A binder for this site on the bacterial CRISPR-associated endoribonuclease Cas2 faces a mixed chemical problem. Aliphatic and aromatic side chains lie among charged and polar ones, across helices, strands and loops. A nanobody has to cover the greasy parts without stranding polar groups away from water or a hydrogen-bond partner.

Target: MTSTKVRLFIITYDITDDKRLRRVFEYLKQWGQHVQYSVFACALGPTSLATVKTELDALIHHDDDQVLFFDLGAEASRAQRAIDYLGVPFGPKQRKAIVL

Starting nanobody: EVQLVESGGGVVQPGGSLRLSCAASGFTLSTYGTYWYRQAAGIERELIASITKDGIIIYVDSVKGRFTISRDNSENTMYLQMNSLRAEDTGLYYCAKLERIPWSGGPFPVAVIYWGQGTLVTVSS

Structure prediction before any mutation:
Amino acid sequence: MTSTKVRLFIITYDITDDKRLRRVFEYLKQWGQHVQYSVFACALGPTSLATVKTELDALIHHDDDQVLFFDLGAEASRAQRAIDYLGVPFGPKQRKAIVL
Amino acid sequence: EVQLVESGGGVVQPGGSLRLSCAASGFTLSTYGTYWYRQAAGIERELIASITKDGIIIYVDSVKGRFTISRDNSENTMYLQMNSLRAEDTGLYYCAKLERIPWSGGPFPVAVIYWGQGTLVTVSS
Repeated sequence: MTSTKVRLFIITYDITDDKRLRRVFEYLKQWGQHVQYSVFACALGPTSLATVKTELDALIHHDDDQVLFFDLGAEASRAQRAIDYLGVPFGPKQRKAIVL
Repeated sequence: EVQLVESGGGVVQPGGSLRLSCAASGFTLSTYGTYWYRQAAGIERELIASITKDGIIIYVDSVKGRFTISRDNSENTMYLQMNSLRAEDTGLYYCAKLERIPWSGGPFPVAVIYWGQGTLVTVSS
């Protein structure tokens, strides 16, 4: 009876050690899209979210580090509209054309 | 075609040992984070152990010191060595990997867990 709906999360982190910071960055790349420095957008169902929380908990130092999860909801179009932007648009990054 | 096939489950007494195997095909295990989950009757699947893409091994507290996860890249196979088994370890054991699939109407692909079929472990006297 638990919800299986995918939700959009913005995951932000403040990690005080450079090696741990790189480790958290590389870990989150497999779960979502890097949006900007220390910010990921991850579309996750309940089991995936629980896995990410468990594994990030193991990767950080609880006295020094912080990870925040902002739940933008399960409705993809509303979740996308919840994020306004200036400058580079929010969303899948445009690939630069290769000129050779 | 991506497949994960678990094996090695069975019936053991408390304090006993089992070694589970997860044979992967259609992808290379070492290029993904890979996971062991278990599901007891009436409970949602829970993470118990993982190897991250970078080779970091993570266990949940309830299995630390009793279970050992490992990977043989030449055989594209992941293992779970389970020692000092307890009745509460009874359940279906799944290996899993991360998969990225399109999210209809969404701004990014969704990260979902792809499951094997599971292997049953029963710990009873």

Every structure and shift in binding here is computed from a modelled interface, not measured. Numbering runs sequentially along each chain, with no antibody scheme, and residues are the binder's unless marked as the target's. Each step starts from the incumbent, the best design so far.

## Step 1: R100P/P107R

Problem: How would binding shift if CDR3 took on R100P/P107R?

Solution: It is predicted to weaken, so the incumbent stays. R100 hydrogen-bonds to the backbone of target K29 and touches target G32, while P107 rests against target Q80. Proline cannot donate that bond, but the variant has no reliable pose, and neither change can be singled out.

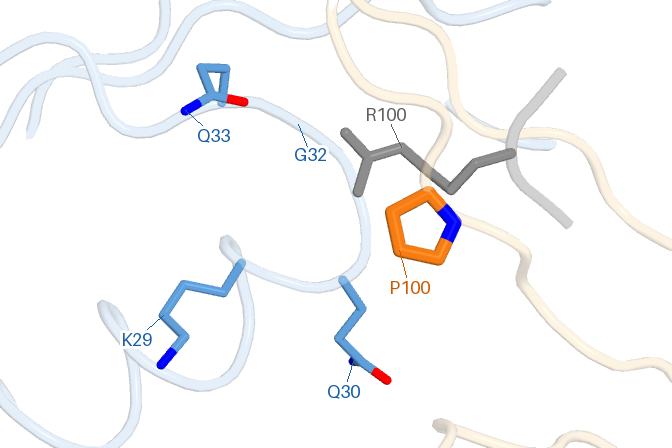
R100P near target K29, Q30, G32 and Q33, with the old side chain gray, the new one orange and target residues blue. These views use one predicted model apiece and draw its polar contacts as dashes; a bond that most other predictions lack is treated as absent in the text.

## Step 2: D54A

Problem: Does D54A in CDR2 make a better or a worse binder?

Solution: Neither; predicted binding stays comparable, and the change is dropped. D54 only grazes target E26, and alanine makes no lasting contact. The two acids are probably too loosely associated for their repulsion to matter much.

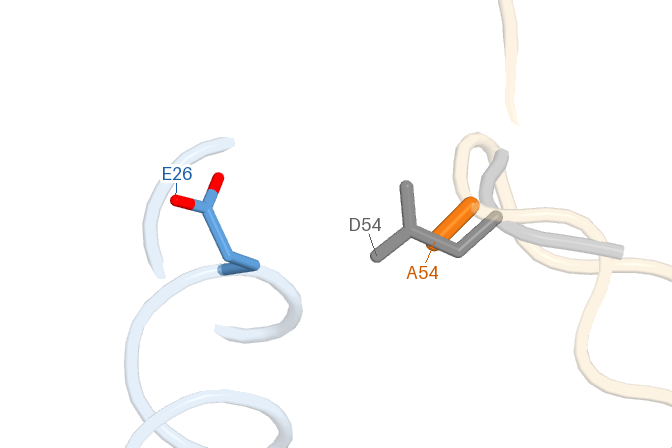
D54A beside target E26.

## Step 3: I58K

Problem: Would you expect I58K in CDR2 to destabilise the complex?

Solution: Yes, the modelled complex is less stable, so I58 stays. Isoleucine lies against target E55 on a helix. Lysine might seem a natural partner for that acid, yet no dependable pose emerges, suggesting that compact nonpolar packing suits this spot better.

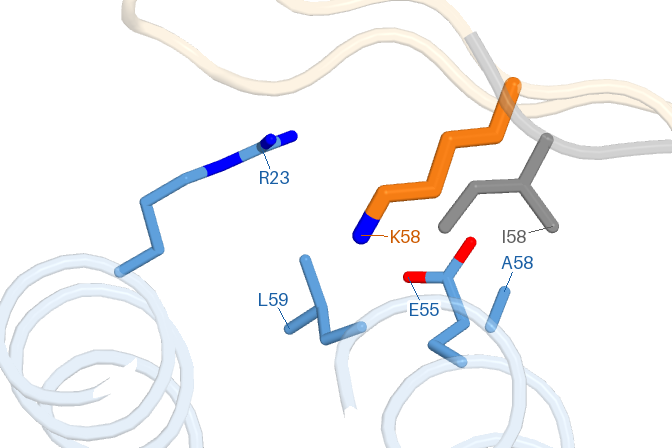
I58K among target R23, E55, A58 and L59.

## Step 4: L98I/G105K/F108S/I113R

Problem: Consider L98I/G105K/F108S/I113R in CDR3. Does it raise, lower or preserve binding?

Solution: It sharply lowers predicted binding and is discarded. In the incumbent, L98 meets target Q30 and W31, I113 meets target T47, and G105 hardly touches anything. F108 nestles among target L8, Q33, A41, F90 and P92. Losing that ring is a plausible cause, but the changes come together and leave no trustworthy pose.

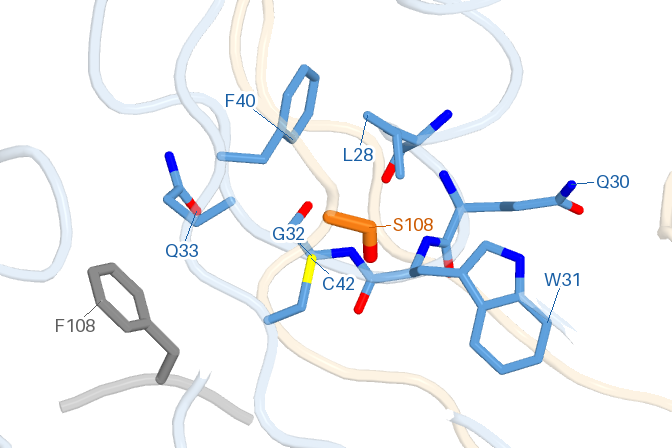
F108S, with the variant laid onto the earlier design's pose and target W31, Q33, F40 and C42 among the residues drawn.

## Step 5: A111I

Problem: How would binding shift with A111I in CDR3?

Solution: It is predicted to strengthen, giving a new incumbent. Like alanine, isoleucine touches target W31, while its backbone hydrogen-bonds to target S48 and the backbone of target A43. Elsewhere, R100 leaves target G32. The larger side chain may cover the tryptophan better, though its unchanged partners do not explain the gain.

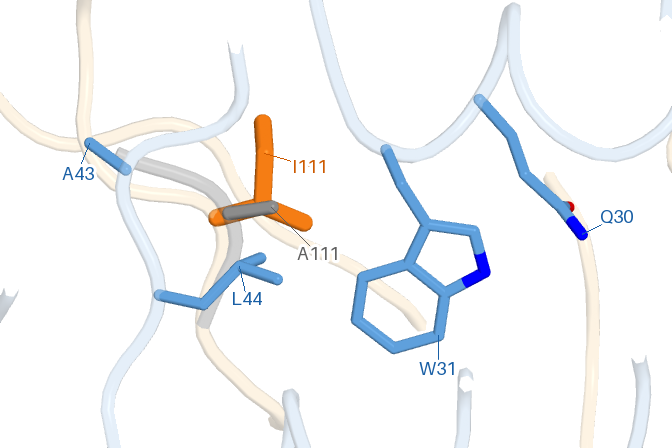
A111I near target Q30, W31, A43 and L44.

## Step 6: G106S/V112D

Problem: Is the binder better or worse with G106S/V112D in CDR3?

Solution: Better, by prediction, and both changes carry forward. Before and after, position 106 only brushes target A76, and position 112 target S48. F108 gains target V35 while V110 loses target A43. The more polar residues may subtly resettle the loop, but neither earns separate credit.

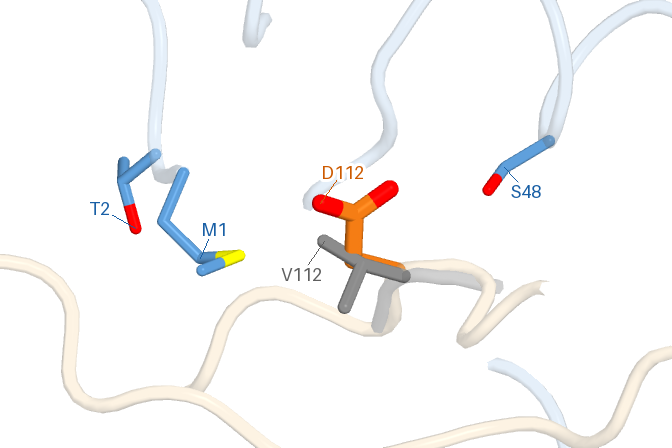
V112D with target M1, T2 and S48.

## Step 7: R100L/I101V

Problem: Would R100L/I101V in CDR3 destabilise the complex?

Solution: Yes, predicted stability falls steeply, and the incumbent stands. By now R100 merely skims target Q33, and I101 has no persistent partner. The variant cannot be placed with confidence, and such sparse contacts do not explain the loss.

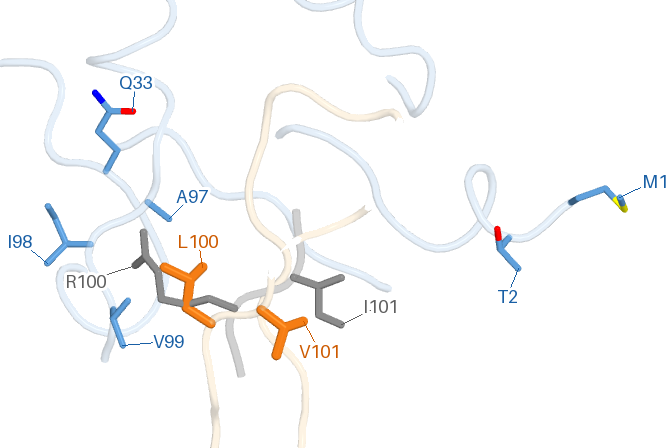
R100L/I101V with target M1, T2, Q33, A97, I98 and V99.

## Step 8: Y32H/R100L/S104P/I111G

Problem: Consider Y32H/R100L/S104P/I111G, spanning CDR1 and CDR3. Does binding rise, fall or hold?

Solution: Predicted binding rises, and this becomes the incumbent. G111 gives up target W31 but keeps both backbone hydrogen bonds, while L100 now lies against that ring. Y35 moves from target W31 to pack against and hydrogen-bond with target E55, and Y37 gains packing against target T47. Position 32 still lacks a steady contact, and 104 still grazes target A76.

R100L also appears in step 7, so its companions evidently matter. Perhaps removing the side chain at 111 makes room for leucine, though nothing isolates that pairing.

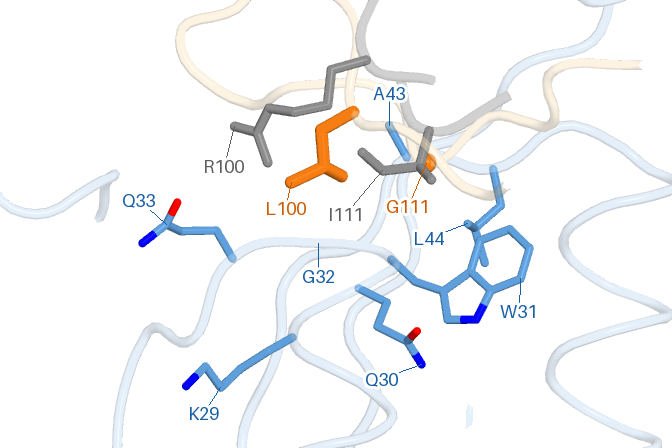
I111G and R100L around target Q30, W31, A43 and L44.

## Step 9: I58R/P104Y

Problem: How would binding respond to I58R/P104Y, in CDR2 and CDR3?

Solution: It is expected to weaken, so neither is kept. Arginine trades isoleucine's contacts with target E55 and A58 for target L59, while tyrosine, like proline, just brushes target A76. Packing is also lost between Y37 and target T47, and between I56 and target R23. With step 3, this hints that long cations fit poorly at 58, although P104Y may contribute.

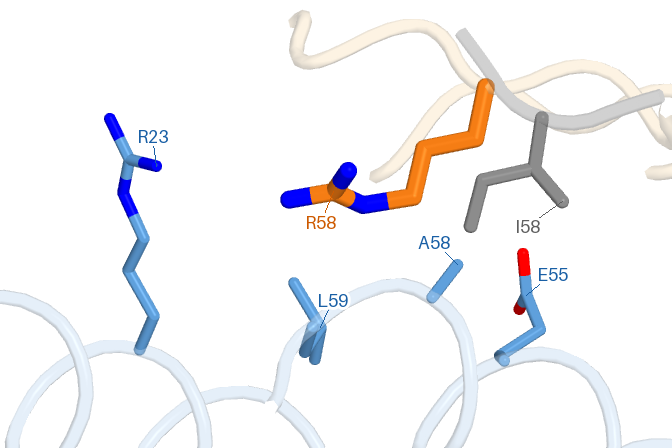
I58R among target R23, E55, A58 and L59.

## Step 10: L100P/G111A

Problem: Does L100P/G111A in CDR3 make a better or a worse binder?

Solution: A far worse one in the prediction, and it is dropped. P100 loses leucine's hold on target W31, while A111 touches the ring and retains the backbone bonds. Y35 returns to target W31 and loses its hydrogen bond to target E55, I113 leaves the ring, and D54 nears the like charge of target E26. Much of the step 8 arrangement seems undone.

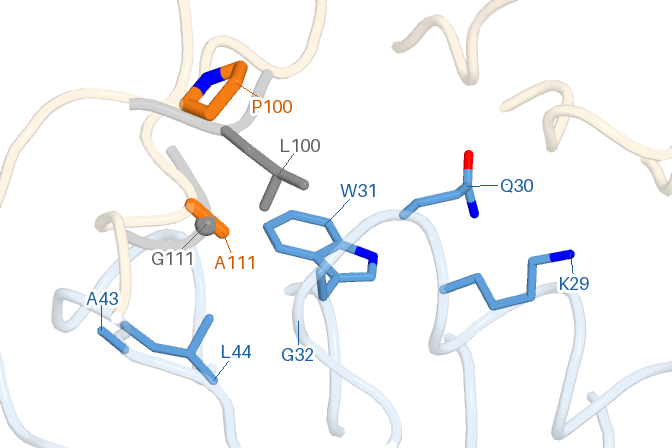
G111A and L100P around target Q30, W31, A43 and L44.

## Step 11: S50D/L98V/S106F/P107L

Problem: Would you expect S50D/L98V/S106F/P107L, across CDR2 and CDR3, to destabilise the complex?

Solution: Yes, severely in the model, so the incumbent remains. S50 hydrogen-bonds to target E55, which aspartate would probably repel. Valine shortens a side chain that reaches target Q30 and W31, phenylalanine adds bulk near target A76, and leucine replaces a rigid proline seated on target Q80 and P92. Without a credible pose, all remain suspects.

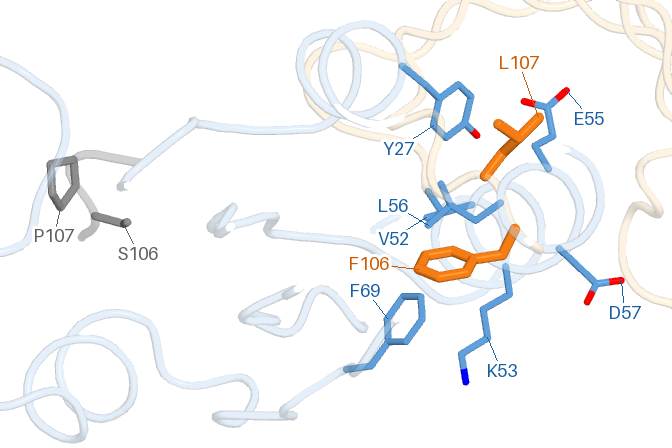
S106F and P107L, with the variant laid onto the earlier design's pose and target Y27, E55, L56 and F69 among the residues drawn.

## Step 12: I57L

Problem: Consider I57L in CDR2. Does it raise, lower or preserve binding?

Solution: It preserves predicted binding and is not adopted. Neither isomer keeps hold of the target. A salt bridge appears between D54 and target R23, but brings no evident net benefit.

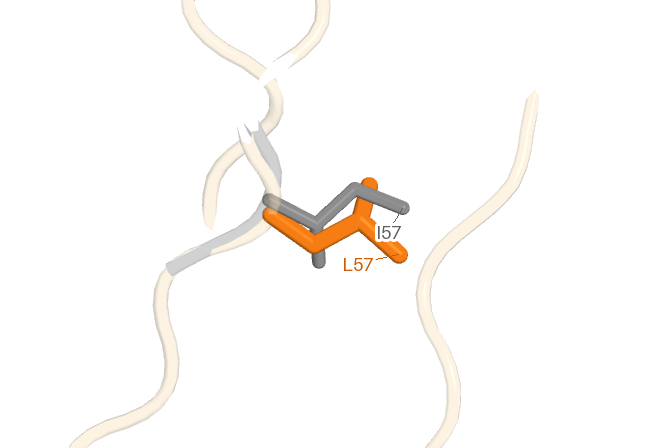
I57L, with no target residue close enough to draw.

## Step 13: F108P

Problem: How would binding shift if CDR3 took on F108P?

Solution: It is predicted to weaken greatly, so F108 stays. Its ring lies between target strand residues Q33, V35 and A41 and target loop residues F90, G91 and P92. The variant finds no convincing pose. Proline probably cannot fill that space, and may also distort the backbone.

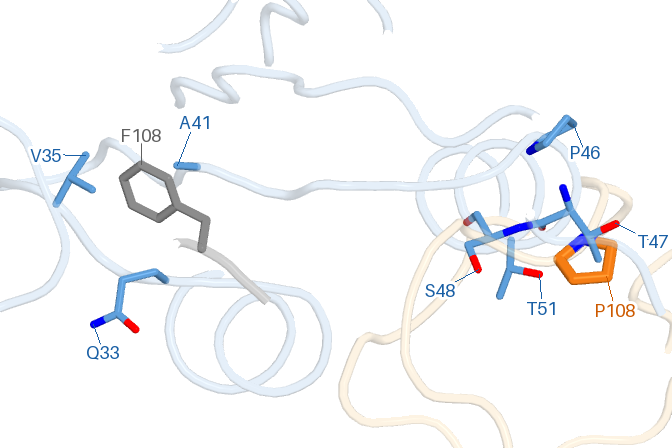
F108P, with the variant laid onto the earlier design's pose and target Q33, V35 and A41 among the residues drawn.

## Step 14: L100P/P109Y/G111P/D112V

Problem: Is the binder better or worse with L100P/P109Y/G111P/D112V in CDR3?

Solution: Worse, as modelled, and the set is discarded. P111 touches target W31 and L44 but loses both backbone hydrogen bonds, consistent with proline's missing amide hydrogen. P100 and V112 have no steady partners, and Y35 abandons target E55 for target Q30 and W31. A new hydrogen bond from the Y109 backbone to target Q33 apparently cannot compensate.

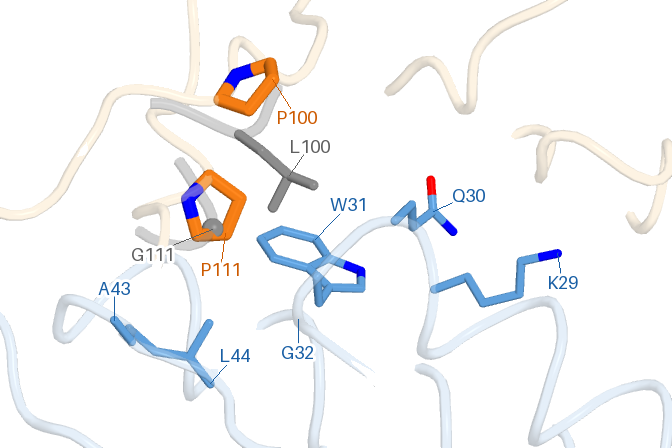
G111P and L100P around target Q30, W31, A43 and L44.

## Step 15: P107R/V110Y

Problem: Would P107R/V110Y in CDR3 destabilise the complex?

Solution: Yes, computed stability drops markedly, and the incumbent holds. R107 swaps proline's packing against target Q80 and P92 for hydrogen bonds to target Q80 and the target F90 backbone. Y110 keeps valine's partners, target V6 and A43. Farther off, Y35 loses its hydrogen bond to target E55, Y37 its packing against target T47, and I58 its contact with target A58. The new local bonds may come at the expense of the wider fit.

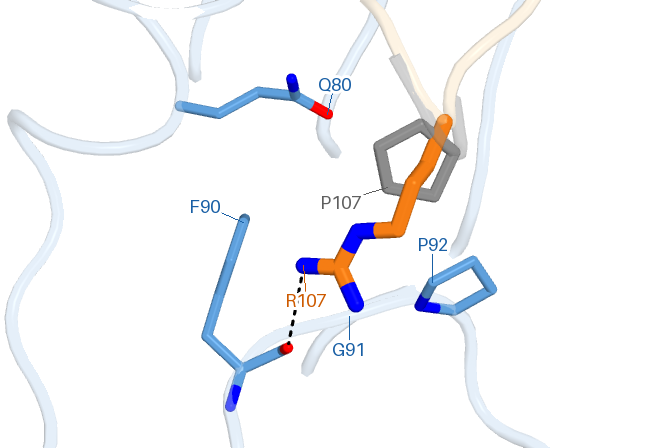
P107R beside target Q80, F90, G91 and P92.

## Step 16: T31N

Problem: Consider T31N in CDR1. Does binding rise, fall or hold?

Solution: Predicted binding holds, and T31 is retained. Neither small polar residue engages the target consistently, which probably explains the indifference.

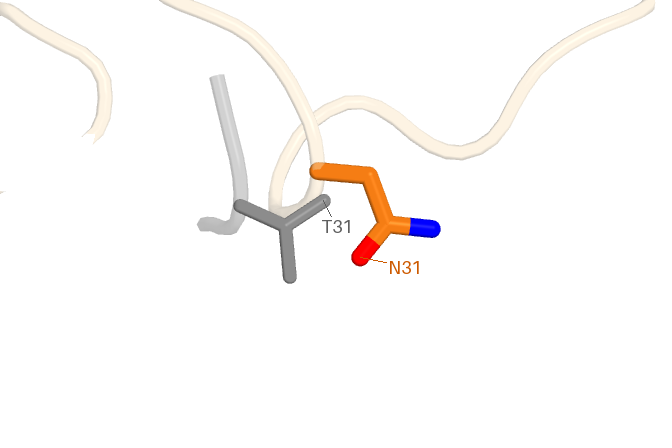
T31N, with no target residue near enough to show.

## What this target wants

The best design comes from step 8 and carries Y32H/R100L/S104P/G106S/A111G/V112D relative to the start. Its predicted binding is far better, and its interface is modelled with confidence.

Final nanobody: EVQLVESGGGVVQPGGSLRLSCAASGFTLSTHGTYWYRQAAGIERELIASITKDGIIIYVDSVKGRFTISRDNSENTMYLQMNSLRAEDTGLYYCAKLELIPWPGSPFPVGDIYWGQGTLVTVSS

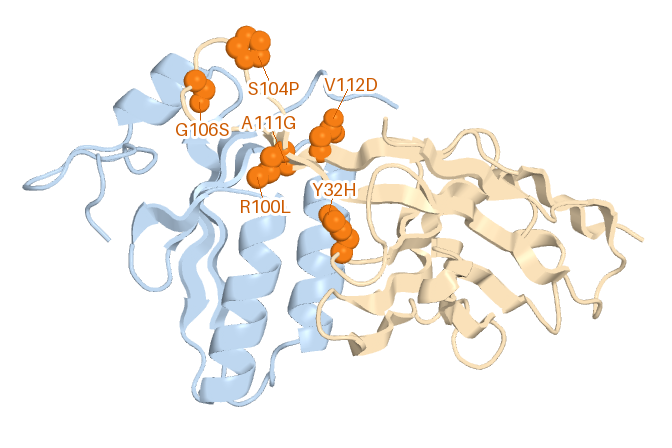
The final complex, with the target pale blue, the binder pale orange and side chains that differ from the start as orange spheres.

The predictions favor a largely hydrophobic CDR3 face. Aromatic F108 fills the space beside target V35 and F90, with P107 alongside, while W103 and V110 cover target V6 and A43. Aliphatic L98, L100 and I113 surround target W31. Position 111 supplies backbone hydrogen bonds to target A43 and S48, and its preferred size seems to depend on context: isoleucine with R100, glycine with L100.

Along the target's helices, the favored design offers the hydroxyls of Y35 and S50 to target E55, with nonpolar I58 beside them. Framework residues Y37, L47 and W115 add contacts, though no step tests them.

The clearest things to avoid are proline at 108 and lysine at 58. Combined changes also argue, less directly, against serine at 108, arginine at 58, proline at 100 or 111, an acid at 50 and replacing P107. The single changes at peripheral positions 31, 54 and 57 leave predicted binding about where it is.